# Edits to a minibinder against a hydrogenase maturation protease

The target is the hydrogenase maturation protease from Terriglobia bacterium.

Target sequence: MEASTENDRVAIRVLGLGNEILADDAFGILAAREVEHAYGAQVEFRCSSSAGFGLLDDLLGATRLLVVDTIITGSAKPGTVYVFTSDQVDTAPGGSPHFLGLFEVVELARRLHLPVPEQTTIIAVEAADSTTAGGPIHPDVLSAIPEVVERAGQRLGIGSPGRIERYENGLPMASQNLLA

Starting binder sequence: HRRRRRRRRRRRRTEEELEELEDILAILNRLIDKDLKELGRQPDNPNNPEGLALIRDIRRLRRLERRVIRRFFR

Structure prediction before any mutation:
């Protein structure tokens, strides 16, 4: 009766990674919500603060998986957007404990005959500070959201979103809930 | 008592099955090594959430490794 016969696949999942109480480390979750907002019911949203193999349950059951997170390489300005795919990079670089080894986890799960995604993409944004508790996300990091949303649609193969307003100064411009 | 263990008619493992086990173990060991390396880069703060997540991940990976080995011998 309670058997989760897992034929319950979703076509597209966006998984936001991070920790909402740490400054820029909350960005992945926020940006993944903005992707869900922009593409609506086509996209299932999830978030997690787990690392590596601990993300297994969050990976399974999606046909196309987009992971959104931050990264600190020290080599680029905050807000720089990176896209990692399994066909281009065997390993994502270090700089994020959450998606470290994620493509290997997918490969492992596939060899174990689990329902892995057919496509896994990581969109990572260079962060300024992932260790300060309670702070706001850096404006330059927030300003990456429109690019994250656009690249998400391209990688996920979803058609044009309805209306996507640009984010200026890191804030969404489509503020239709701002009633005096 | 020793009830005759019904080993299912478990034929010797093929070279492909053994190779697959070795490939899986190699992936698991690479993941553990990556987590250990990243844990070593974490601050020495004992309540660091990122370090704790890595420690939990290492434990999960080692548990999976034991299960994979056990399954191979069944």
């Amino acid at each position: 009766m309670e058997a989760s016969t897992e034929n319950d696949r979703v076509a597209i999942r966006v998984l936001g990674l991070g920790n909402e109480i740490l400054a820029d480390d909350a960005f992945g979750i926020l940006a993944a919500r903005e992707v869900e907002h922009a593409y609506g019911a086509q996209v299932e949203f999830r978030c997690s603060s787990s690392a590596g193999f601990g993300l297994l349950d969050d990976l399974l059951g999606a046909t196309r998986l987009l992971v959104v997170d931050t990264i600190i390489t020290g080599s680029a300005k905050p807000g720089t957007v990176y896209v990692f795919t399994s066909d281009q990079v065997d390993t994502a670089p270090g700089g994020s404990p959450h998606f470290l080894g994620l493509f290997e986890v997918v490969e492992l799960a596939r060899r174990l005959h689990l329902p892995v995604p057919e496509q896994t993409t990581i969109i990572a944004v260079e962060a300024a500070d992932s260790t300060t508790a309670g702070g706001p996300i850096h404006p330059d990091v927030l300003s990456a959201i429109p690019e994250v949303v656009e690249r998400a649609g391209q990688r996920l193969g979803i058609g044009s979103p309805g209306r996507i307003e640009r984010y200026e100064n890191g804030l969404p411009m489509a503020s239709q809930n701002l009633l005096a | 008592h020793r009830r005759r263990r019904r080993r299912r008619r478990r034929r010797r493992r093929t070279e492909e099955e053994l190779e697959e086990l070795e490939d899986i173990l190699a992936i698991l060991n690479r993941l553990i090594d990556k987590d250990l390396k990243e844990l070593g880069r974490q601050p020495d703060n004992p309540n660091n959430p990122e370090g704790l997540a890595l420690i939990r991940d290492i434990r999960r990976l080692r548990r999976l490794e034991r299960r994979v080995i056990r399954r191979f011998f069944r």

All structures and binding effects described here are computed predictions, not experimental measurements.

## 1. L28W and L64I

In our computational screen, L28W with L64I is predicted to weaken binding relative to the starting design, which serves as the template until a variant improves on it. Trp28, in the binder's first helix, keeps leucine's contact with target Leu108 and adds Phe53. In the second helix, Ile64 retains target Phe53 but loses Leu112. Either that loss or the bulk of tryptophan could be responsible.

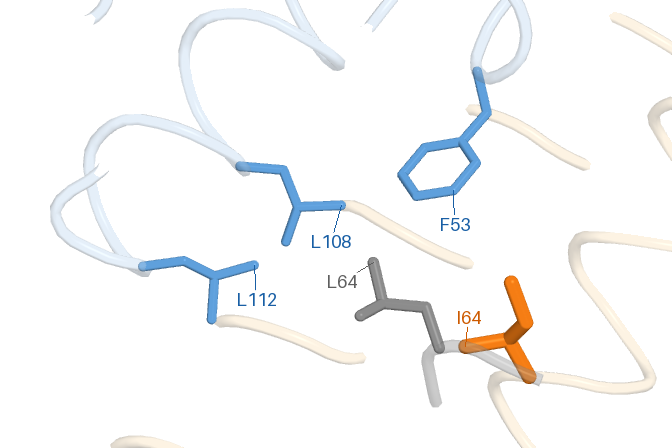
L64I is shown near target Phe53, Leu108 and Leu112, with the old side chain gray, the new one orange and target residues blue. In every panel, a dashed line is a polar contact in that particular model; the text counts only contacts that most of the models share.

## 2. I27A and L64I

Here I27A is examined with L64I. Predicted binding to the target is greatly diminished, and the binder can no longer be placed reliably. In the template, Ile27 rests against target Glu104 and Leu108, and Leu64 against target Phe53 and Leu112. Alanine probably leaves a gap in the first patch, although its effect cannot be separated from that of L64I.

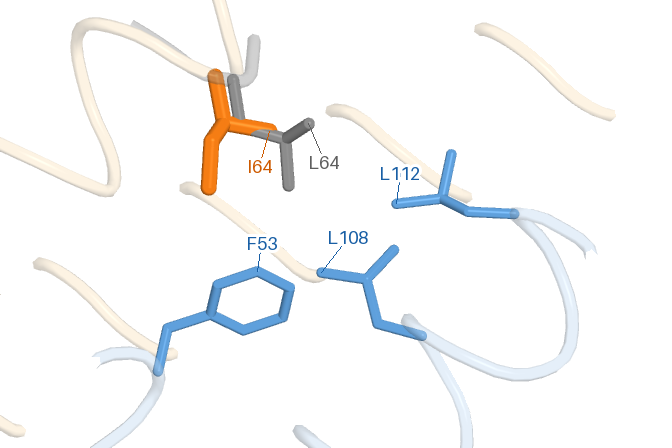
L64I is shown with target Phe53, Leu108 and Leu112.

## 3. D57S and L61P

The pair D57S and L61P weakens modelled affinity for the target. Binder Asp57 hydrogen-bonds to the backbone of target Phe53 and Gly54, whereas the shorter serine only grazes them. Pro61 still meets target Phe53, as leucine does, but proline tends to distort helices. The binder shifts, and its Arg30 replaces its Lys34 in a salt bridge with target Glu104. Both edits may contribute to the decline.

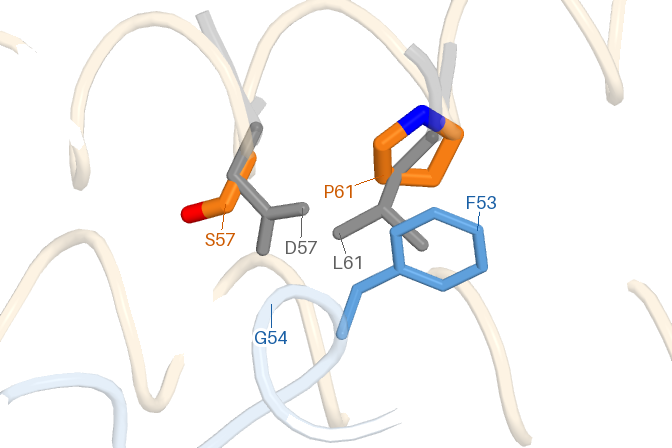
D57S and L61P are shown with target Phe53 and Gly54, the old binder overlaid on the new pose.

## 4. L31A and R60M

After L31A and R60M, computed binding of the target deteriorates. Binder Leu31 fits against target Gly101, Glu104 and Val105, of which alanine reaches only Glu104. Met60 preserves arginine's contacts with target Phe53 and Gly54. Reduced packing at position 31 is a plausible cause, though this step does not isolate it.

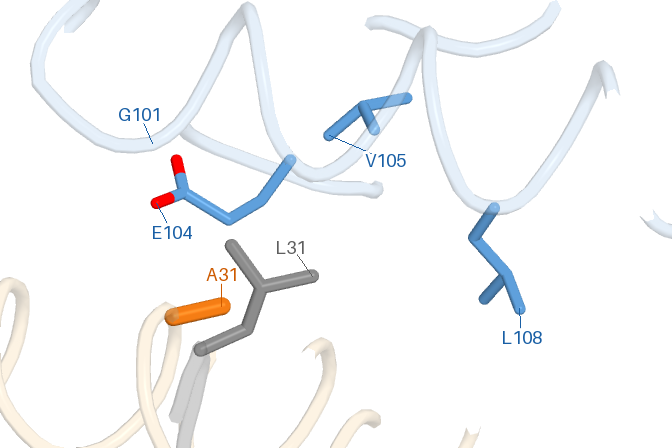
L31A is shown with target Gly101, Glu104, Val105 and Leu108.

## 5. L31Y

In the screen, L31Y alone is predicted to weaken binding sharply. Tyrosine gives up leucine's contacts with target Gly101 and Val105, instead touching Phe53 and Leu108 and hydrogen-bonding to Glu104. The binder moves, and its Asp23, Ile27 and Lys34 each lose a packing contact. The ring appears too large for the site that leucine occupies, so its new interactions come at the expense of others along the first helix.

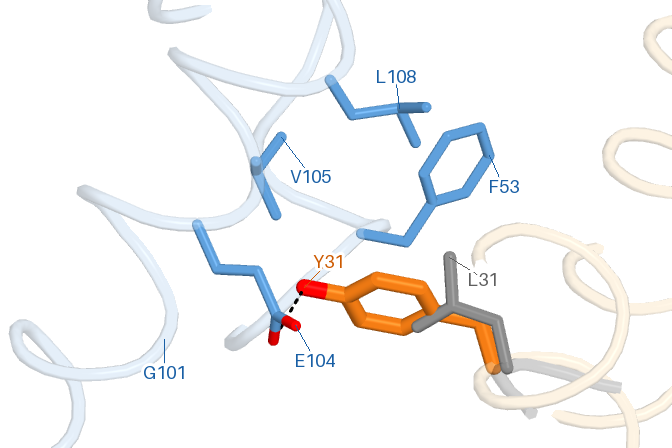
L31Y is shown with target Phe53, Gly101, Glu104, Val105 and Leu108, the old binder overlaid on the new pose.

## 6. L61I and L64K

This step examines L61I with L64K. Expected binding is severely diminished, and no dependable bound structure emerges. Both template leucines lie against target Phe53, and Leu64 also reaches target Leu112. A charged lysine is probably a poor match for this nonpolar patch, and the different branching of isoleucine may add to the cost.

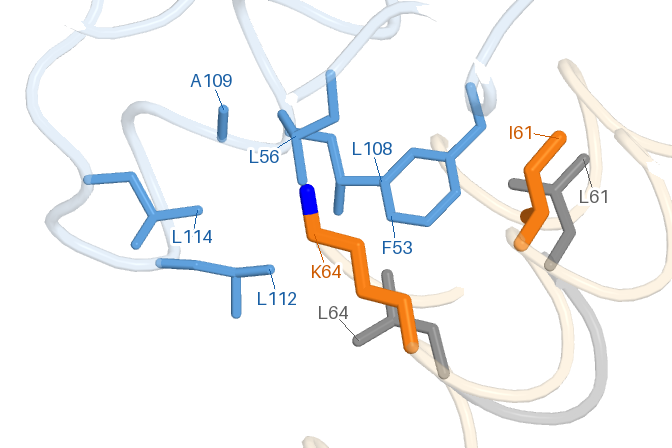
L64K and L61I are shown near target Phe53, Leu108 and Leu112, the variant overlaid on the earlier design's pose.

## 7. D23W and L61F

Together, D23W and L61F greatly weaken predicted affinity. Trp23 stays against target Arg111 but cannot form aspartate's salt bridge. Phe61 keeps target Phe53 and adds Val105, while binder Asp57 loses its packing with target Phe53 and its hydrogen bond to the Gly54 backbone. One reading is that the larger ring disturbs Asp57, a helical turn away, though tryptophan may also be costly.

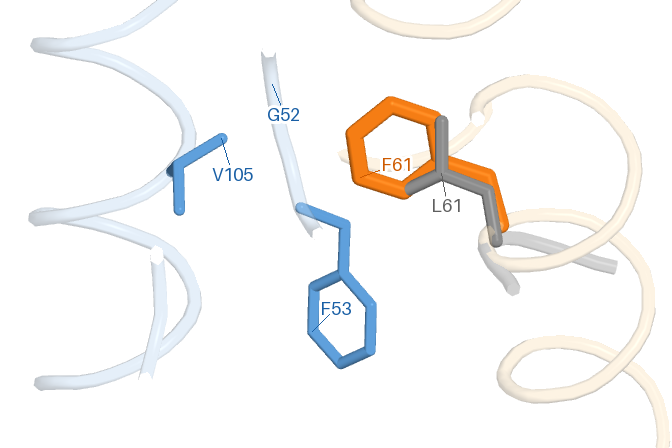
L61F is shown with target Gly52, Phe53 and Val105.

## 8. I27F and D35Q

Modelled binding after I27F and D35Q deteriorates markedly, leaving the binder's position uncertain. In the template, Asp35 only brushes target Leu100, while Ile27 sits against target Glu104 and Leu108. Crowding by phenylalanine is therefore the likelier explanation, but there are no reliable new contacts to confirm it.

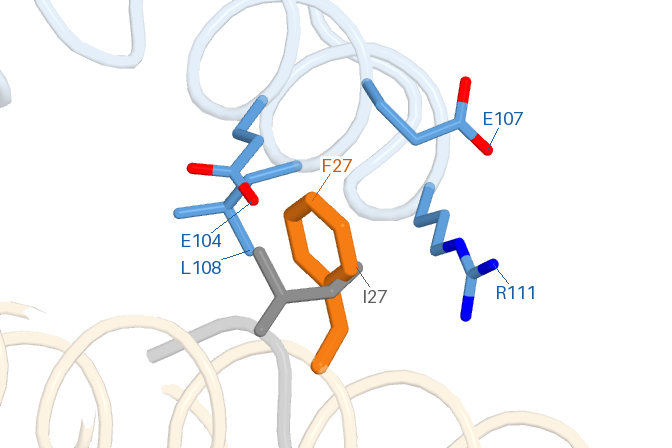
I27F is shown with target Glu104, Glu107, Leu108 and Arg111.

## 9. L28Y and L31R

Our screen predicts much weaker binding for L28Y with L31R, and yields no trustworthy arrangement of the complex. The two template leucines cover a stretch of target helix that includes Val105 and Leu108. Arginine might be expected to pair with target Glu104, but placing its charge and a bulky tyrosine over those nonpolar residues probably outweighs any such benefit.

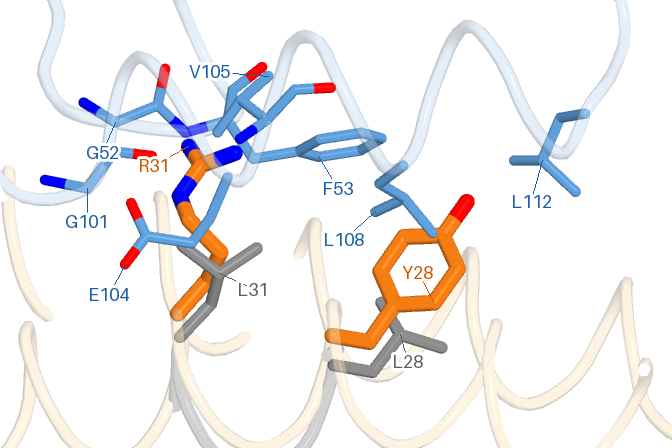
L31R and L28Y are shown near target Phe53, Glu104, Val105 and Leu108, the variant overlaid on the earlier design's pose.

## 10. L31Q

Here L31Q is examined alone. Computed binding is strongly diminished, with no well-defined placement of the binder. Glutamine is close to leucine in size, but would bring a polar amide to the site beside target Gly101 and Val105. Taken with the alanine, tyrosine and arginine variants, this suggests that position 31 needs both moderate size and nonpolar character. The starting design is still the template.

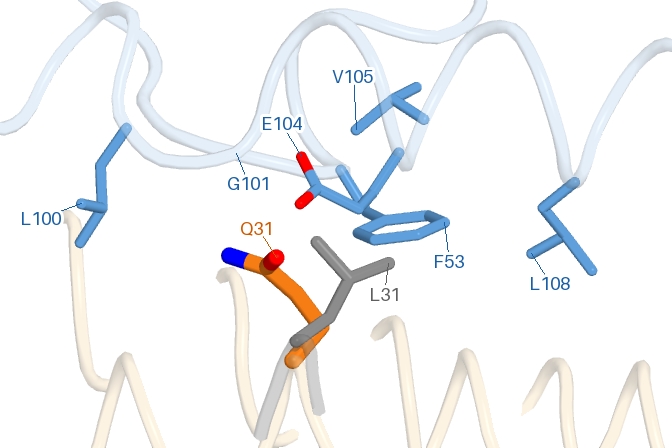
L31Q is shown near target Gly101, Glu104 and Val105.

## 11. R4T and R60Q

The combination of R4T and R60Q improves predicted affinity, and both edits enter the template. Binder position 4 has no persistent target contact before or after. Arg60 lies against target Phe53 and Gly54, whereas glutamine makes only glancing contact. The contacts do not explain the gain. Removing two positive charges from an arginine-rich binder may ease repulsion within it.

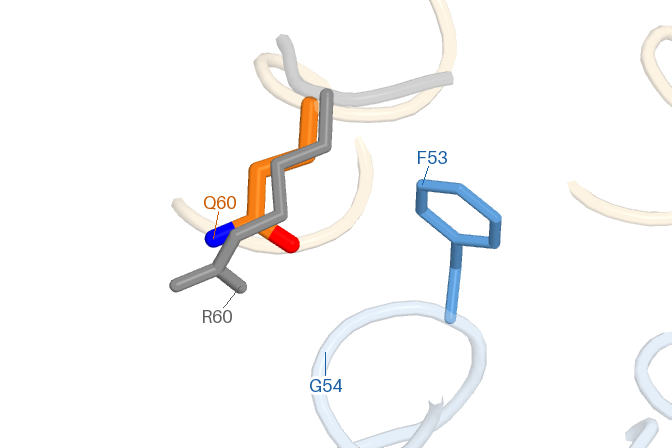
R60Q is shown with target Phe53 and Gly54.

## 12. E50H

After E50H, modelled binding of the target improves, and the edit is carried forward. Binder Glu50 hydrogen-bonds to target His98 but holds a negative charge close to target Asp25. Histidine instead hydrogen-bonds to Asp25, keeps the contact with target Pro97 and adds Leu22 and Ser130. Relief of charge repulsion, perhaps helped by broader packing on these loops, is the likely source of the gain.

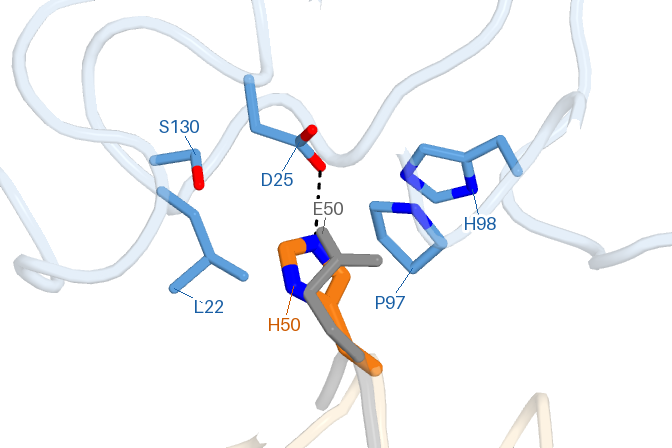
E50H is shown with target Leu22, Asp25, Pro97, His98 and Ser130.

## 13. A53Q

In the screen, A53Q is predicted to weaken binding relative to the updated template and is not retained. Binder Ala53 scarcely reaches target Ser49 and Ala51, while glutamine forms a hydrogen bond to the Ser49 backbone. That added contact does not account for the decline. Immobilizing a long polar side chain and stripping away its water may cost more than the bond returns.

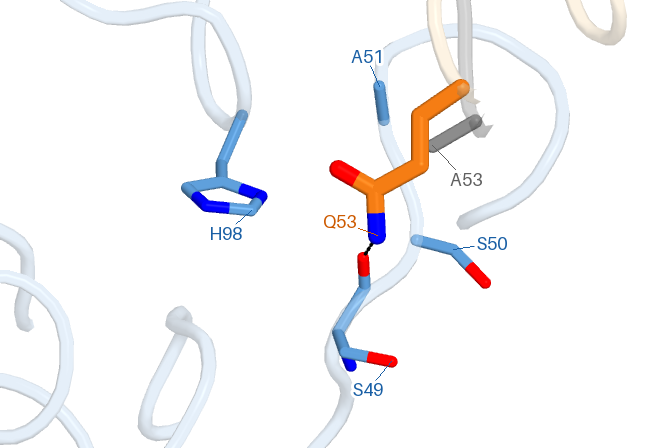
A53Q is shown with target Ser49, Ser50, Ala51 and His98.

## 14. K34R and H50F

Here K34R and H50F are examined. Predicted binding is essentially unaffected, so the template stands. Arg34 keeps lysine's contact with target Leu100 and salt bridge with Glu104, and adds Gly101. Phe50 loses the hydrogen bond to target Asp25 and lies against Ala51, Ser96, Pro97 and His98. Unless the edits offset each other, avoiding a negative charge at position 50 may matter more than making that bond.

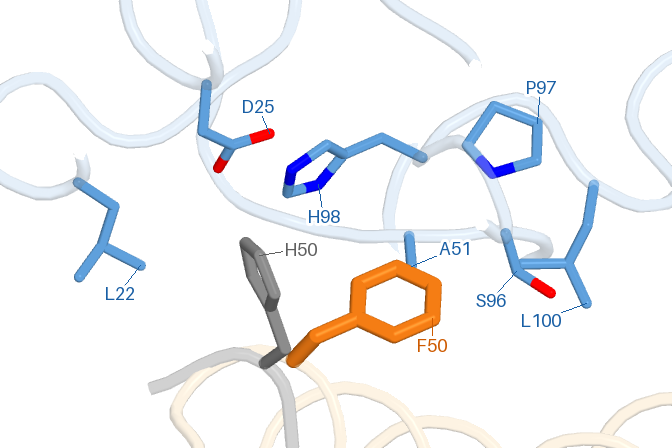
H50F is shown near target Asp25, Ala51, Ser96, Pro97 and His98.

## 15. D23I and L28I

Pairing D23I with L28I improves computed affinity, and both edits join the template. Ile23 gives up the salt bridge with target Arg111 but remains against its side chain. Ile28 touches target Leu108 as leucine does, and binder Leu64 gains contacts with target Leu108 and Leu112 relative to the previous template. Better nonpolar packing may more than repay the lost charge pair, although neither edit can be credited alone.

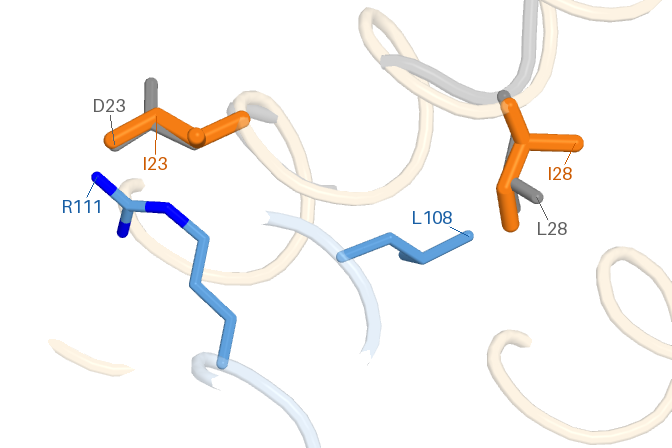
D23I and L28I are shown with target Leu108 and Arg111.

## 16. D57E and L61S

Expected binding after D57E and L61S deteriorates steeply. Glu57 keeps aspartate's hydrogen bond to the backbone of target Phe53 but loses the one to Gly54. Ser61 hardly reaches the target Phe53 that leucine covers, and binder Leu64 loses target Leu112. The longer acid probably fits the loop less well, while the small polar serine may leave the aromatic ring poorly covered.

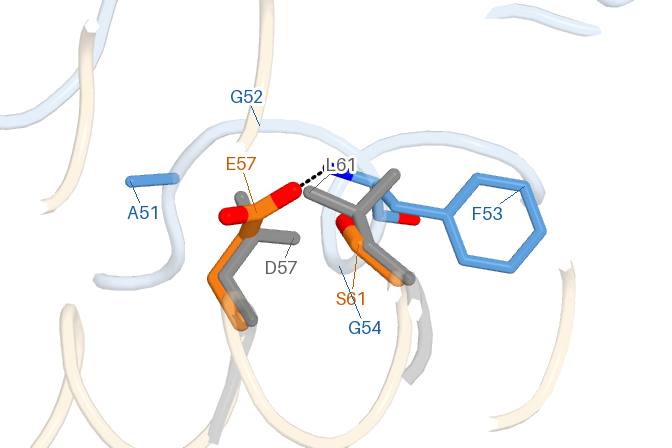
D57E and L61S are shown with target Ala51, Gly52, Phe53 and Gly54.

## 17. P49L and H50N

In our screen, P49L with H50N is predicted to leave binding about the same, and neither edit is kept. Leu49 extends proline's contact with target Leu22 to Asn19 and Ile21. Asn50 hydrogen-bonds to target Asn19, Asp25 and His98, but lacks histidine's packing with Leu22 and Ser130. These target loops appear to accept several arrangements, and extra hydrogen bonds bring no clear net benefit.

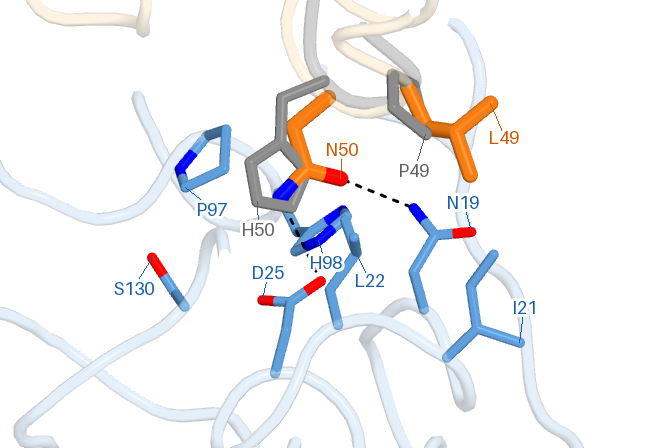
H50N and P49L are shown near target Asn19, Ile21, Leu22, Asp25 and His98.

## The resulting design

The best design is the template from step 15, which carries R4T, D23I, L28I, E50H and R60Q. It is predicted to bind far better than the starting design, and its interface is modelled with confidence.

Final binder sequence: HRRTRRRRRRRRRTEEELEELEIILAIINRLIDKDLKELGRQPDNPNNPHGLALIRDIRQLRRLERRVIRRFFR

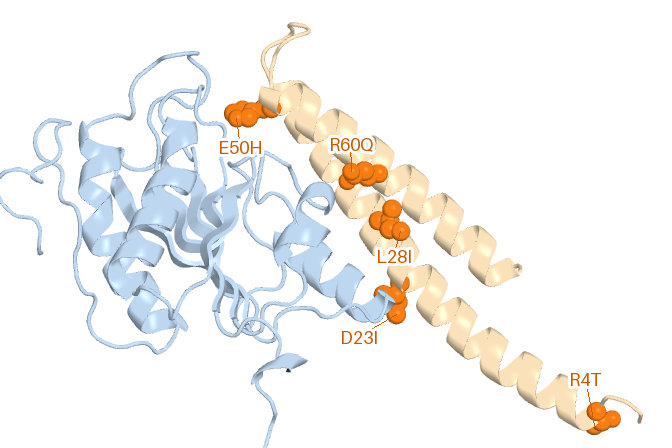
The whole final complex is shown with the target pale blue, the binder pale orange and the side chains that differ from the start as orange spheres.

## What the target wants from a binder

The predictions favor medium-sized aliphatic side chains at the center of the interface. Binder Ile27, Ile28 and Leu31 cover the target helix around Glu104, Val105 and Leu108, while binder Leu61 and Leu64 meet target Phe53. Isoleucine at binder positions 23 and 28 is favored as a pair.

Around this core, binder Asp57 hydrogen-bonds to the backbone of target Phe53 and Gly54, and binder Glu20 and Lys34 form salt bridges with target Arg111 and Glu104, respectively. Binder position 50 favors a non-acidic residue: histidine improves on glutamate, and variants containing phenylalanine or asparagine fare about as well as histidine.

The predictions disfavor a negative charge near target Asp25, glutamine at binder position 53, and tyrosine or glutamine at position 31. Paired edits also argue, less directly, against replacing Asp57 or putting aromatic, charged, very small or helix-breaking residues in the aliphatic core.